Designing a minibinder against ribulose-phosphate 3-epimerase

How does a small protein hold a surface that mixes backbone hydrogen-bonding groups, greasy side chains and charges? That is the problem posed by this site on bacterial ribulose-phosphate 3-epimerase, since any polar group that gives up water needs a new partner. All structures and effects of sequence changes here are computed, not measured.

The target sequence: MQQPVRIAPSILSADFARLGEEVRAVDAAGADWIHVDVMDGHFVPNLTIGPAVVKALRPHTAKTFDVHLMISPVDPFLAAFALGKKAGVSLNPATPAKMLDYVLEEVDLVLVMSVNPGFGGQSFITSQLRKIEAIRKQIDKAGLSIDLEVDGGIDPETARLAISAGADALVAGTATFRGGPDLYAENIRALRG

The starting binder, 63 residues long: KLKEIFKYVRKLARKLFKELGAESYEIRLIATEDGYVHISLIFYKNGEVYVRDVGKIKLEDVQ

A model of the two together, with the target as the first chain:
């Protein structure tokens, strides 16, 4: 029996001029986690939130920060400080699920990227649905307690597809924040289904 | 072969996690156009990030 899907709004899509207010608003709107994308400008053309900003945001919510460092292969800084978890494993779209065969027992989170890292607003790569399904089956067959998180191109329609495939945590940026704070709760409800 | 590589990866991850006193870590698996999956360990401690490039494996050897 699947637990209710957790929604982790990506504050990359929030108003950076008022991030404290944005974090409080999306927390009040029913977010389960707060997703923070940290980009260093080398992996992607944009600079975003650094560790000092994450520290400054801590007093604005009691919710878990789901931190994902999007650092390029040439400057690969990444930390999975997510969810109160000690260890994660992340796969980009081209990485086969078979890479997990001997690592699942060491981690408590699997992150599947359903877009190539670095840009907000990309379309969900539907071929990732088979990978998500395979990973869910592998986790369940092994009897492991591992969160399966999907990040990239999540909107109400692709959320249904990802959940059906076995995701139990979804990262959503634009789909959460569009229309301003008065709509965050409705947007989160639409993602959750 | 994949089994032996990840035996090493897990051992190294546990060792470095303990030695650094890290709060969390991630195994990063990036398939690239050159036909490899690159394996990195990323450790996080109090705003600092420590990276260990472990190695790579041919994508064809995974499938």
């Amino acid at each position: 029996m699947q637990q209710p899907v957790r929604i982790a709004p990506s504050i990359l899509s929030a108003d950076f001029a008022r991030l404290g207010e944005e974090v409080r608003a999306v927390d009040a709107a029913g977010a389960d986690w707060i997703h923070v994308d940290v980009m260093d400008g080398h992996f992607v053309p944009n600079l975003t939130i650094g560790p000092a900003v994450v520290k400054a945001l801590r007093p604005h919510t009691a919710k878990t920060f789901d931190v994902h460092l999007m650092i390029s292969p040439v400057d690969p800084f990444l930390a999975a400080f997510a969810l109160g978890k000690k260890a994660g494993v992340s796969l980009n779209p081209a990485t086969p699920a078979k890479m997990l065969d001997y690592v699942l027992e060491e981690v408590d989170l699997v992150l599947v990227m359903s877009v190539n890292p670095g840009f907000g607003g990309q379309s969900f790569i539907t071929s990732q649905l088979r990978k998500i399904e395979a990973i869910r089956k592998q986790i369940d067959k092994a009897g492991l307690s591992i969160d399966l998180e999907v990040d990239g191109g999540i909107d109400p329609e692709t959320a249904r597809l990802a959940i059906s495939a076995g995701a139990d945590a979804l990262v959503a940026g634009t789909a959460t924040f569009r229309g301003g704070p008065d709509l965050y709760a409705e947007n989160i409800r639409a993602l959750r289904g | 072969k994949l089994k032996e590589i990840f035996k090493y990866v897990r051992k190294l991850a546990r060792k470095l996690f303990k030695e650094l006193g890290a709060e969390s870590y991630e195994i990063r698996l990036i398939a690239t156009e050159d036909g490899y999956v690159h394996i990195s360990l990323i450790f996080y401690k109090n705003g600092e990030v420590y990276v260990r490039d472990v190695g790579k494996i041919k994508l064809e050897d995974v499938q």

The binder's first strand pairs with the backbone of target Lys86, Gly88 and Ser90, while its helix lies against target Met99, Tyr102 and Glu106. Each variant makes swaps in the binder and is compared with the parent sequence, the best design so far.

1. Is binding to the target worse or better with Leu2Lys/Arg28Met/Val49Ile? Result: worse, by prediction. In the helix, Leu2 touches target Lys98, Met99 and Tyr102, but lysine keeps only Tyr102. On the first strand, Met28 loses arginine's hydrogen bond to the target Ile71 backbone. These losses may outweigh the new contact of third-strand Ile49 with target Phe81.

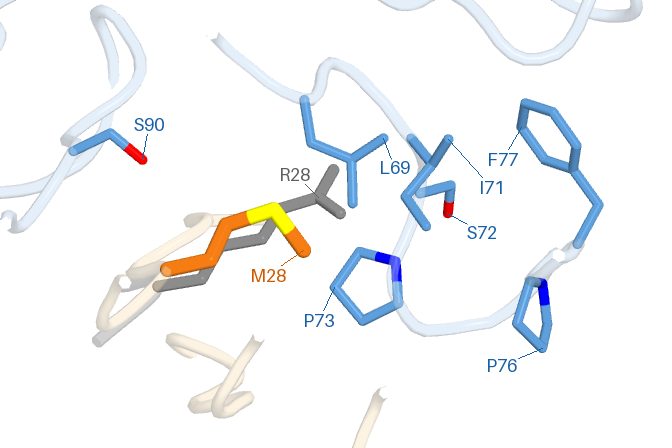
Arg28Met near target Leu69, Ile71 and Ser90, with the old side chain gray, the new one orange and target residues blue. Each close-up shows one of several predicted models, with close polar atoms joined by dashes; the discussion ignores those that don't recur across predictions.

2. Could Arg10Leu/Arg28Leu weaken the interaction with the target? Result: unlikely; it is predicted to strengthen it, and this becomes the parent sequence. Both arginines give up hydrogen bonds to the target backbone. Helix residue Leu10 now rests against target Val103 and Glu106, and Leu28 against target Ile71. These partly greasy surroundings may suit leucine better than a charge, though neither swap is tested alone.

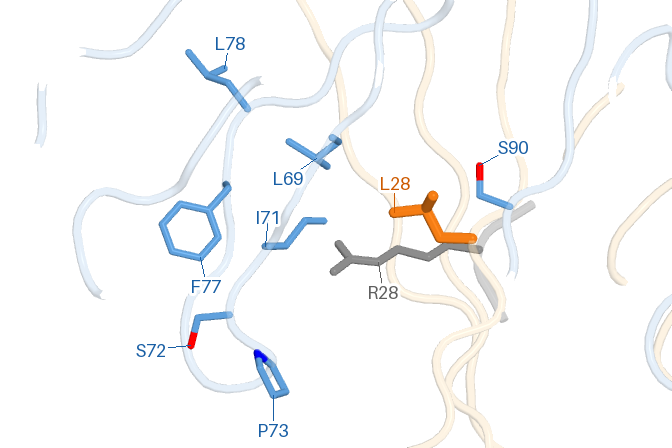
Arg28Leu near target Ile71, Phe77 and Leu78.

3. What does Ile30Arg/Ala31Arg/Tyr44Met do to the strength of the complex? Result: it weakens the modelled complex. On the first strand, Arg30 still meets target Asn92, and Arg31 adds a hydrogen bond to the target Ala94 backbone. Second-strand residue 44 trades target Leu83 for Phe81, while binder Ile27 and Val62 lose target Val103 and Pro96, respectively. The added bond apparently cannot repay the lost packing.

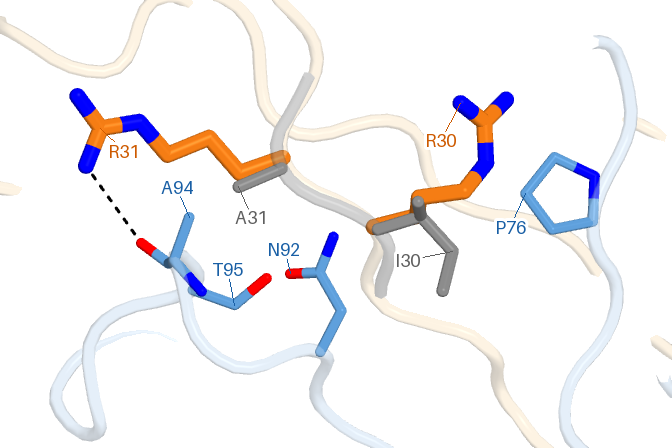
Ala31Arg and Ile30Arg near target Asn92, Ala94 and Thr95.

4. Is this binder improved by Leu10Phe/Ile27Val/Leu29Phe? Result: it appears not; predicted binding worsens greatly. The variant cannot be placed reliably, so its contacts are unknown. In the parent sequence, Ile27 and Leu29 pair with the target strand and between them cover target Val89, Met99 and Val103. Resizing them and Leu10 together may spoil a close fit.

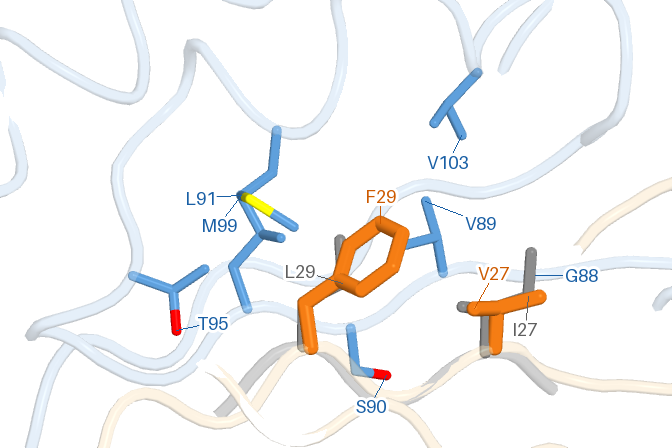
Leu29Phe and Ile27Val near target Val89, Met99 and Val103.

5. Does binding get worse or better with Glu26Met/Thr32Glu/Ser40Asp? Result: better, as computed, and all three swaps carry forward. First-strand Met26 loses glutamate's hydrogen bond to target Ser90 but spreads across target Ala80, Phe81, Gly88, Val89 and Ser90. Second-strand Asp40 reaches target Val74, and Glu32 grazes target Asp75 and Pro76. Binder Leu29 gains a backbone hydrogen bond with target Asn92, although Ile27 and Ile30 shed some packing. Methionine's flexible fit to a largely nonpolar patch is a plausible contributor.

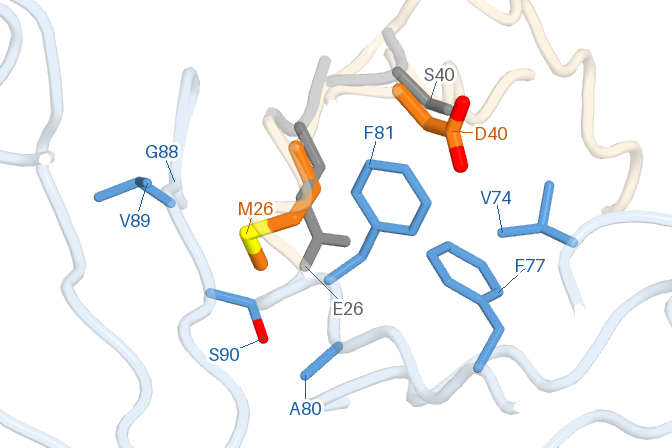
Glu26Met and Ser40Asp near target Val74, Phe81 and Ser90.

6. Might Leu2Ile/Leu28Val/Leu29Lys weaken the interaction? Result: yes, it is expected to weaken it severely. No dependable bound arrangement emerges. In the parent sequence, Leu29 lies against target Val89 and Met99, where burying a lysine charge would be costly. The branched replacements could also disturb Leu2's contact with target Met99 and Leu28's with target Ala79.

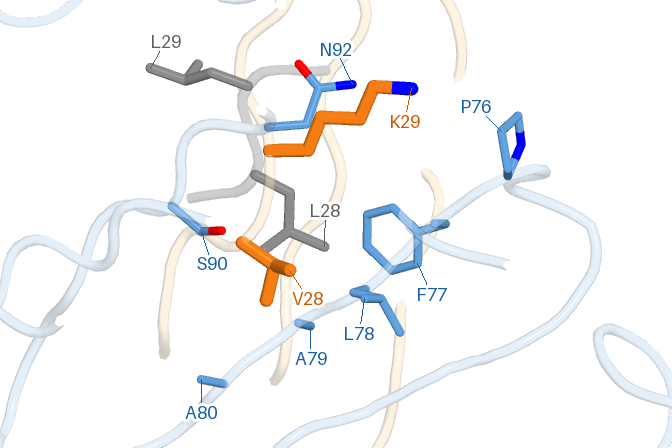
Leu29Lys and Leu28Val, laid onto the parent's pose, near target Ala79, Ser90 and Asn92.

7. What happens to the strength of the complex with Asp40Tyr/Phe43Ala? Result: it falls in the prediction. Tyr40 gives up aspartate's contact with target Val74 and only brushes target Pro76. Binder position 43 skims target Phe81 before and after, but neighbouring Tyr44 loses target Leu83. The second strand seems to sit less snugly.

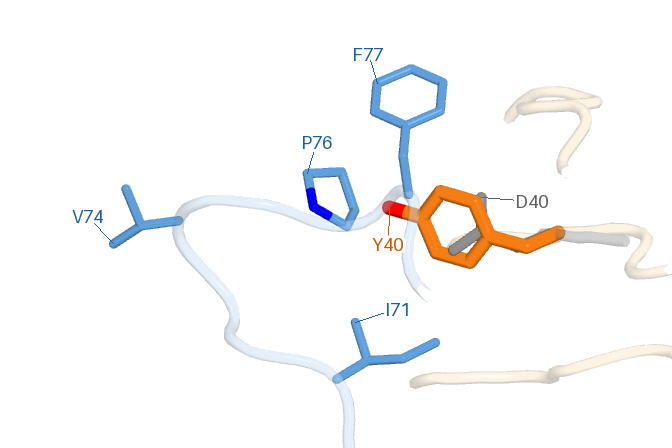
Asp40Tyr near target Val74, Pro76 and Phe77.

8. Does Leu2Phe/Met26Tyr/Ile42Tyr improve this binder? Result: apparently not; modelled binding is far worse. Tyr26 extends to target Leu109, and second-strand Tyr42 trades target Phe81 for Ile71 and Phe77. However, Phe2 loses target Lys98 and Met99, and binder Leu29 loses its backbone bond with target Asn92. The larger rings may find new neighbours at the expense of the overall fit.

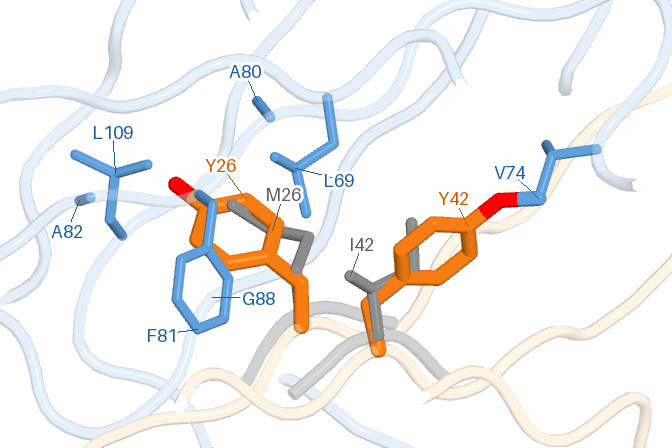
Met26Tyr and Ile42Tyr near target Leu69, Phe81 and Leu109.

9. Is binding worse or better with Ser24Glu/Ile27His? Result: much worse, by prediction. The binder's position becomes uncertain, leaving only the old contacts as clues. Ser24 sits against target Phe81 and Lys86, and Ile27 against target Val89. A polar histidine amid the paired strand may be a poor substitute for isoleucine, though the glutamate could also matter.

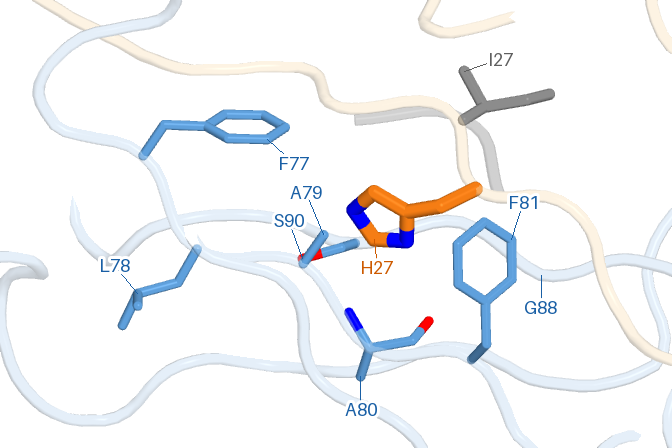
Ile27His, laid onto the parent's pose, near target Phe81, Gly88 and Ser90.

10. Could Lys3Arg/Ile27Leu/Leu28Ile loosen the hold on the target? Result: yes, and the predicted loss is large. The original residues touch target Tyr102, Val89 and Ala79, respectively, but the variant yields no trustworthy placement. Every swap preserves chemical class, so shape may be the issue: leucine and isoleucine branch at different carbons and fill space differently.

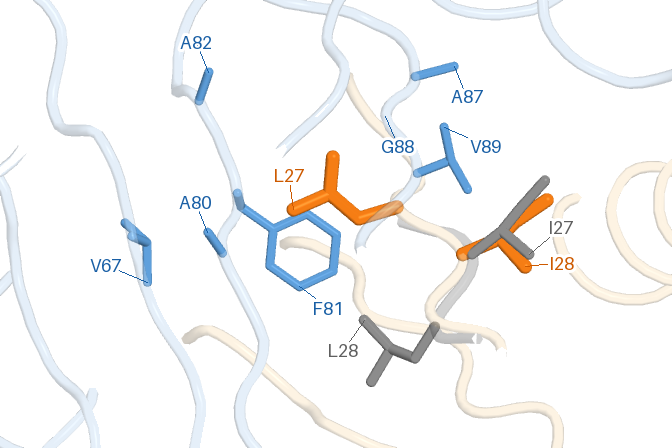
Ile27Leu and Leu28Ile, laid onto the parent's pose, near target Ala80, Phe81 and Val89.

11. What does Leu28Phe/Glu32Met do to the strength of the complex? Result: it is computed to weaken it. Phe28 meets target Leu69 and Ser90 instead of Ala79, and Met32 finds the target's Phe43. Meanwhile binder Met26 loses target Phe81, which suggests that the ring at 28 may disturb packing along the strand.

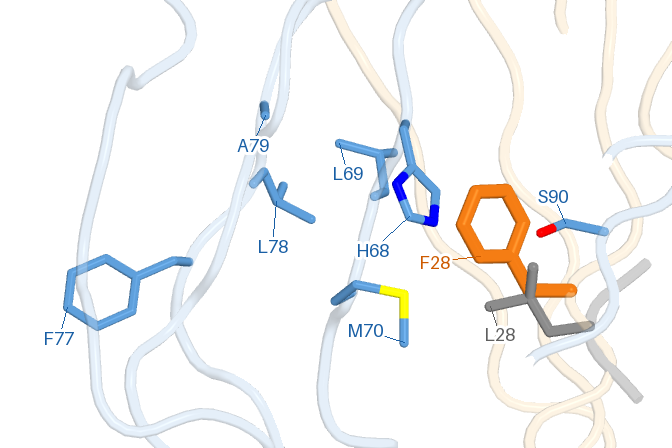
Leu28Phe near target Leu69, Ala79 and Ser90.

12. Is the binder improved by Ile30Val/Tyr44Arg? Result: it seems not; expected binding worsens. Residue 30 shifts from target Phe77 to Asn92. Tyr44 lies against target Phe81 and Leu83, whereas arginine hardly reaches Phe81. Lost nonpolar contact may explain the decline, despite a new hydrogen bond from binder Tyr25 to the target Glu106 backbone.

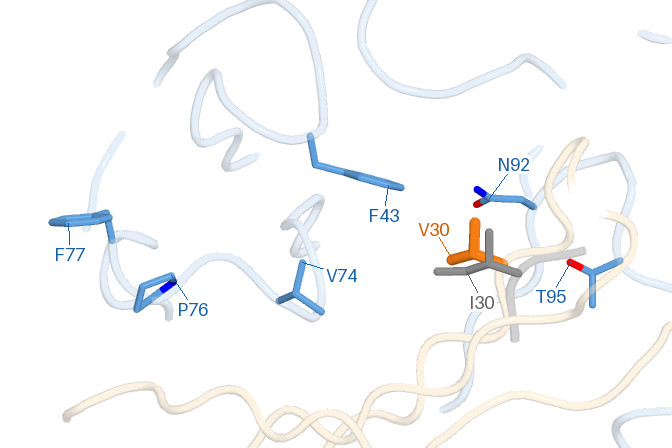
Ile30Val near target Phe77 and Asn92.

13. Will binding be worse or better with Lys3Glu/Phe6Met/Ile42Gly? Result: far worse, as modelled, with no clear way of docking. In the parent sequence, Lys3 touches target Tyr102, helix residue Phe6 covers target Met99 and Val103, and Ile42 meets target Leu69 and Phe81. Glycine removes a side chain and tends to destabilize strands, but the charge reversal is also a candidate.

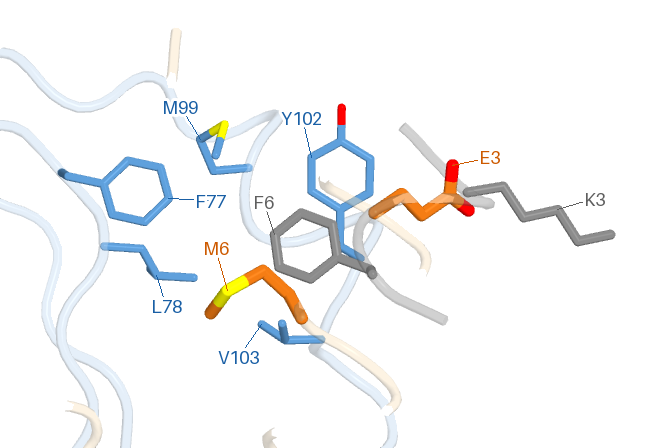
Phe6Met and Lys3Glu near target Met99, Tyr102 and Val103.

14. Could Arg14His/Met26Ile/Asp40Glu weaken the interaction? Result: yes, the prediction is that it does. The helix loses the salt bridge from Arg14 to target Glu106, which the shorter, mostly neutral histidine only grazes. Ile26 keeps just target Gly88 from methionine's broad patch, and Glu40 leaves target Val74 without finding a steady partner. Any of these losses could contribute.

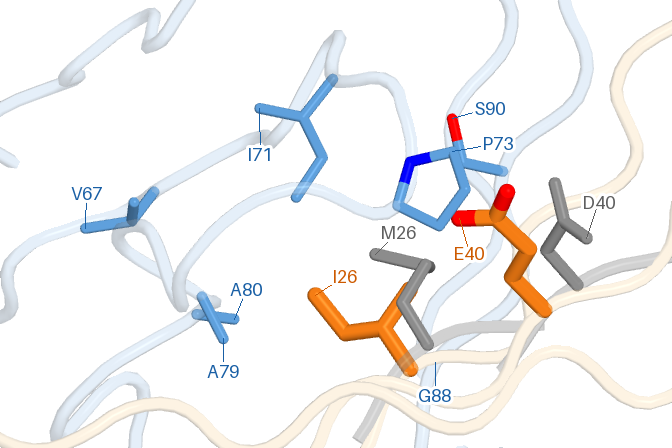
Met26Ile and Asp40Glu near target Ala80, Gly88 and Ser90.

15. How does Phe6Met/Ile30Asn/Ile42Ala affect the strength of the complex? Result: it strengthens the predicted complex, giving a new parent sequence. Asn30 leaves target Phe77 for Asn92, a suitably polar neighbour, and binder Met26 gains target Ala79. Yet Met6 keeps only target Val103, and Ala42 scarcely reaches target Phe81, so the contacts do not readily explain the gain. Phe6Met also appears in variant 13, which points to its companions there as the likelier trouble.

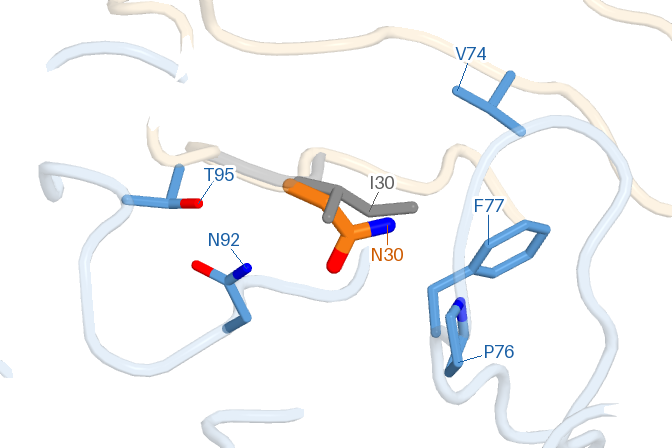
Ile30Asn near target Phe77, Asn92 and Thr95.

16. Is this binder improved by Asn30His/Glu32Gln/Val62Trp? Result: it appears not; computed binding worsens. His30 adds target Phe77, and Gln32 replaces a like-charge approach to target Asp75 with a hydrogen bond. Both look helpful, but in the binder's tail Trp62 loses valine's contact with target Met99. That loss, or the ring's bulk, may outweigh them.

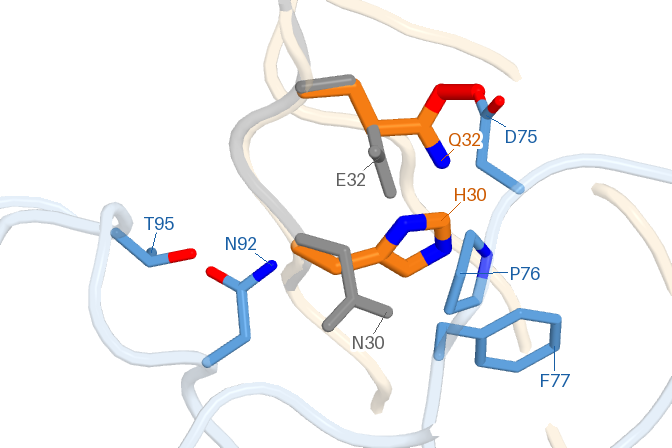
Asn30His and Glu32Gln near target Asp75, Phe77 and Asn92.

17. Is binding worse or better with Lys3Phe/Glu32Lys/Asp53Met? Result: neither; predicted binding is about the same, and the parent sequence stays. Phe3 retains target Tyr102, while Lys32 removes the like charge near target Asp75 without gaining a stable partner. Third-strand Met53 reaches target Pro73, and binder Ile39 reaches target Met99. Why these additions bring no benefit is unclear.

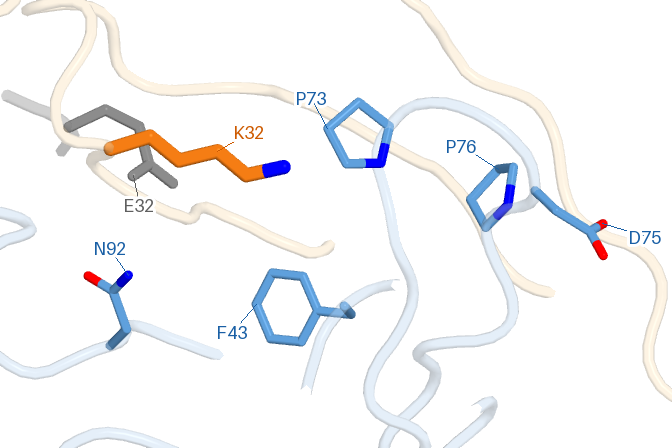
Glu32Lys near target Asp75 and Pro76.

The best design is variant 15, which carries Phe6Met/Arg10Leu/Glu26Met/Arg28Leu/Ile30Asn/Thr32Glu/Ser40Asp/Ile42Ala. It has a confidently modelled interface and is predicted to bind far better than the start.

Its sequence: KLKEIMKYVLKLARKLFKELGAESYMILLNAEEDGYVHIDLAFYKNGEVYVRDVGKIKLEDVQ

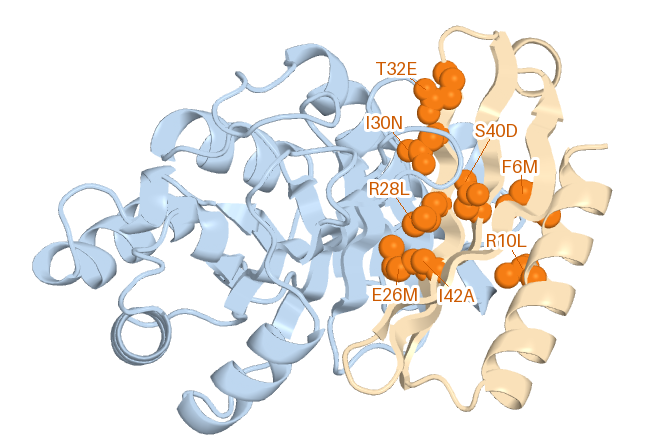
The final complex, with the target pale blue, the binder pale orange and side chains that differ from the start as orange spheres.

So what does this target want? The predictions favor a binder strand whose residues 25, 27, 29 and 31 use their backbone to hydrogen-bond along target Lys86 to Thr95. Its favored side chains are nonpolar and specific in shape: flexible Met26 across target Ala80 and Phe81, Ile27 and Leu29 against target Val89, and Leu28 by target Ala79. From the helix, they favor Leu2 against target Met99, Met6 and Leu10 against target Val103, and Arg14 paired with target Glu106. Aromatic Tyr44 covers target Phe81 and Leu83, while polar Asn30 and small Ala42 are accommodated.

Because the swaps come in groups, advice on any single position remains an inference. With that caution, the predictions favor leaving binder Leu2, Ile27, Leu29 and Tyr44 alone, and avoiding rings at 26 and 28, charge at 29 and glycine at 42. They also favor keeping the central nonpolar packing over adding hydrogen bonds at its edge.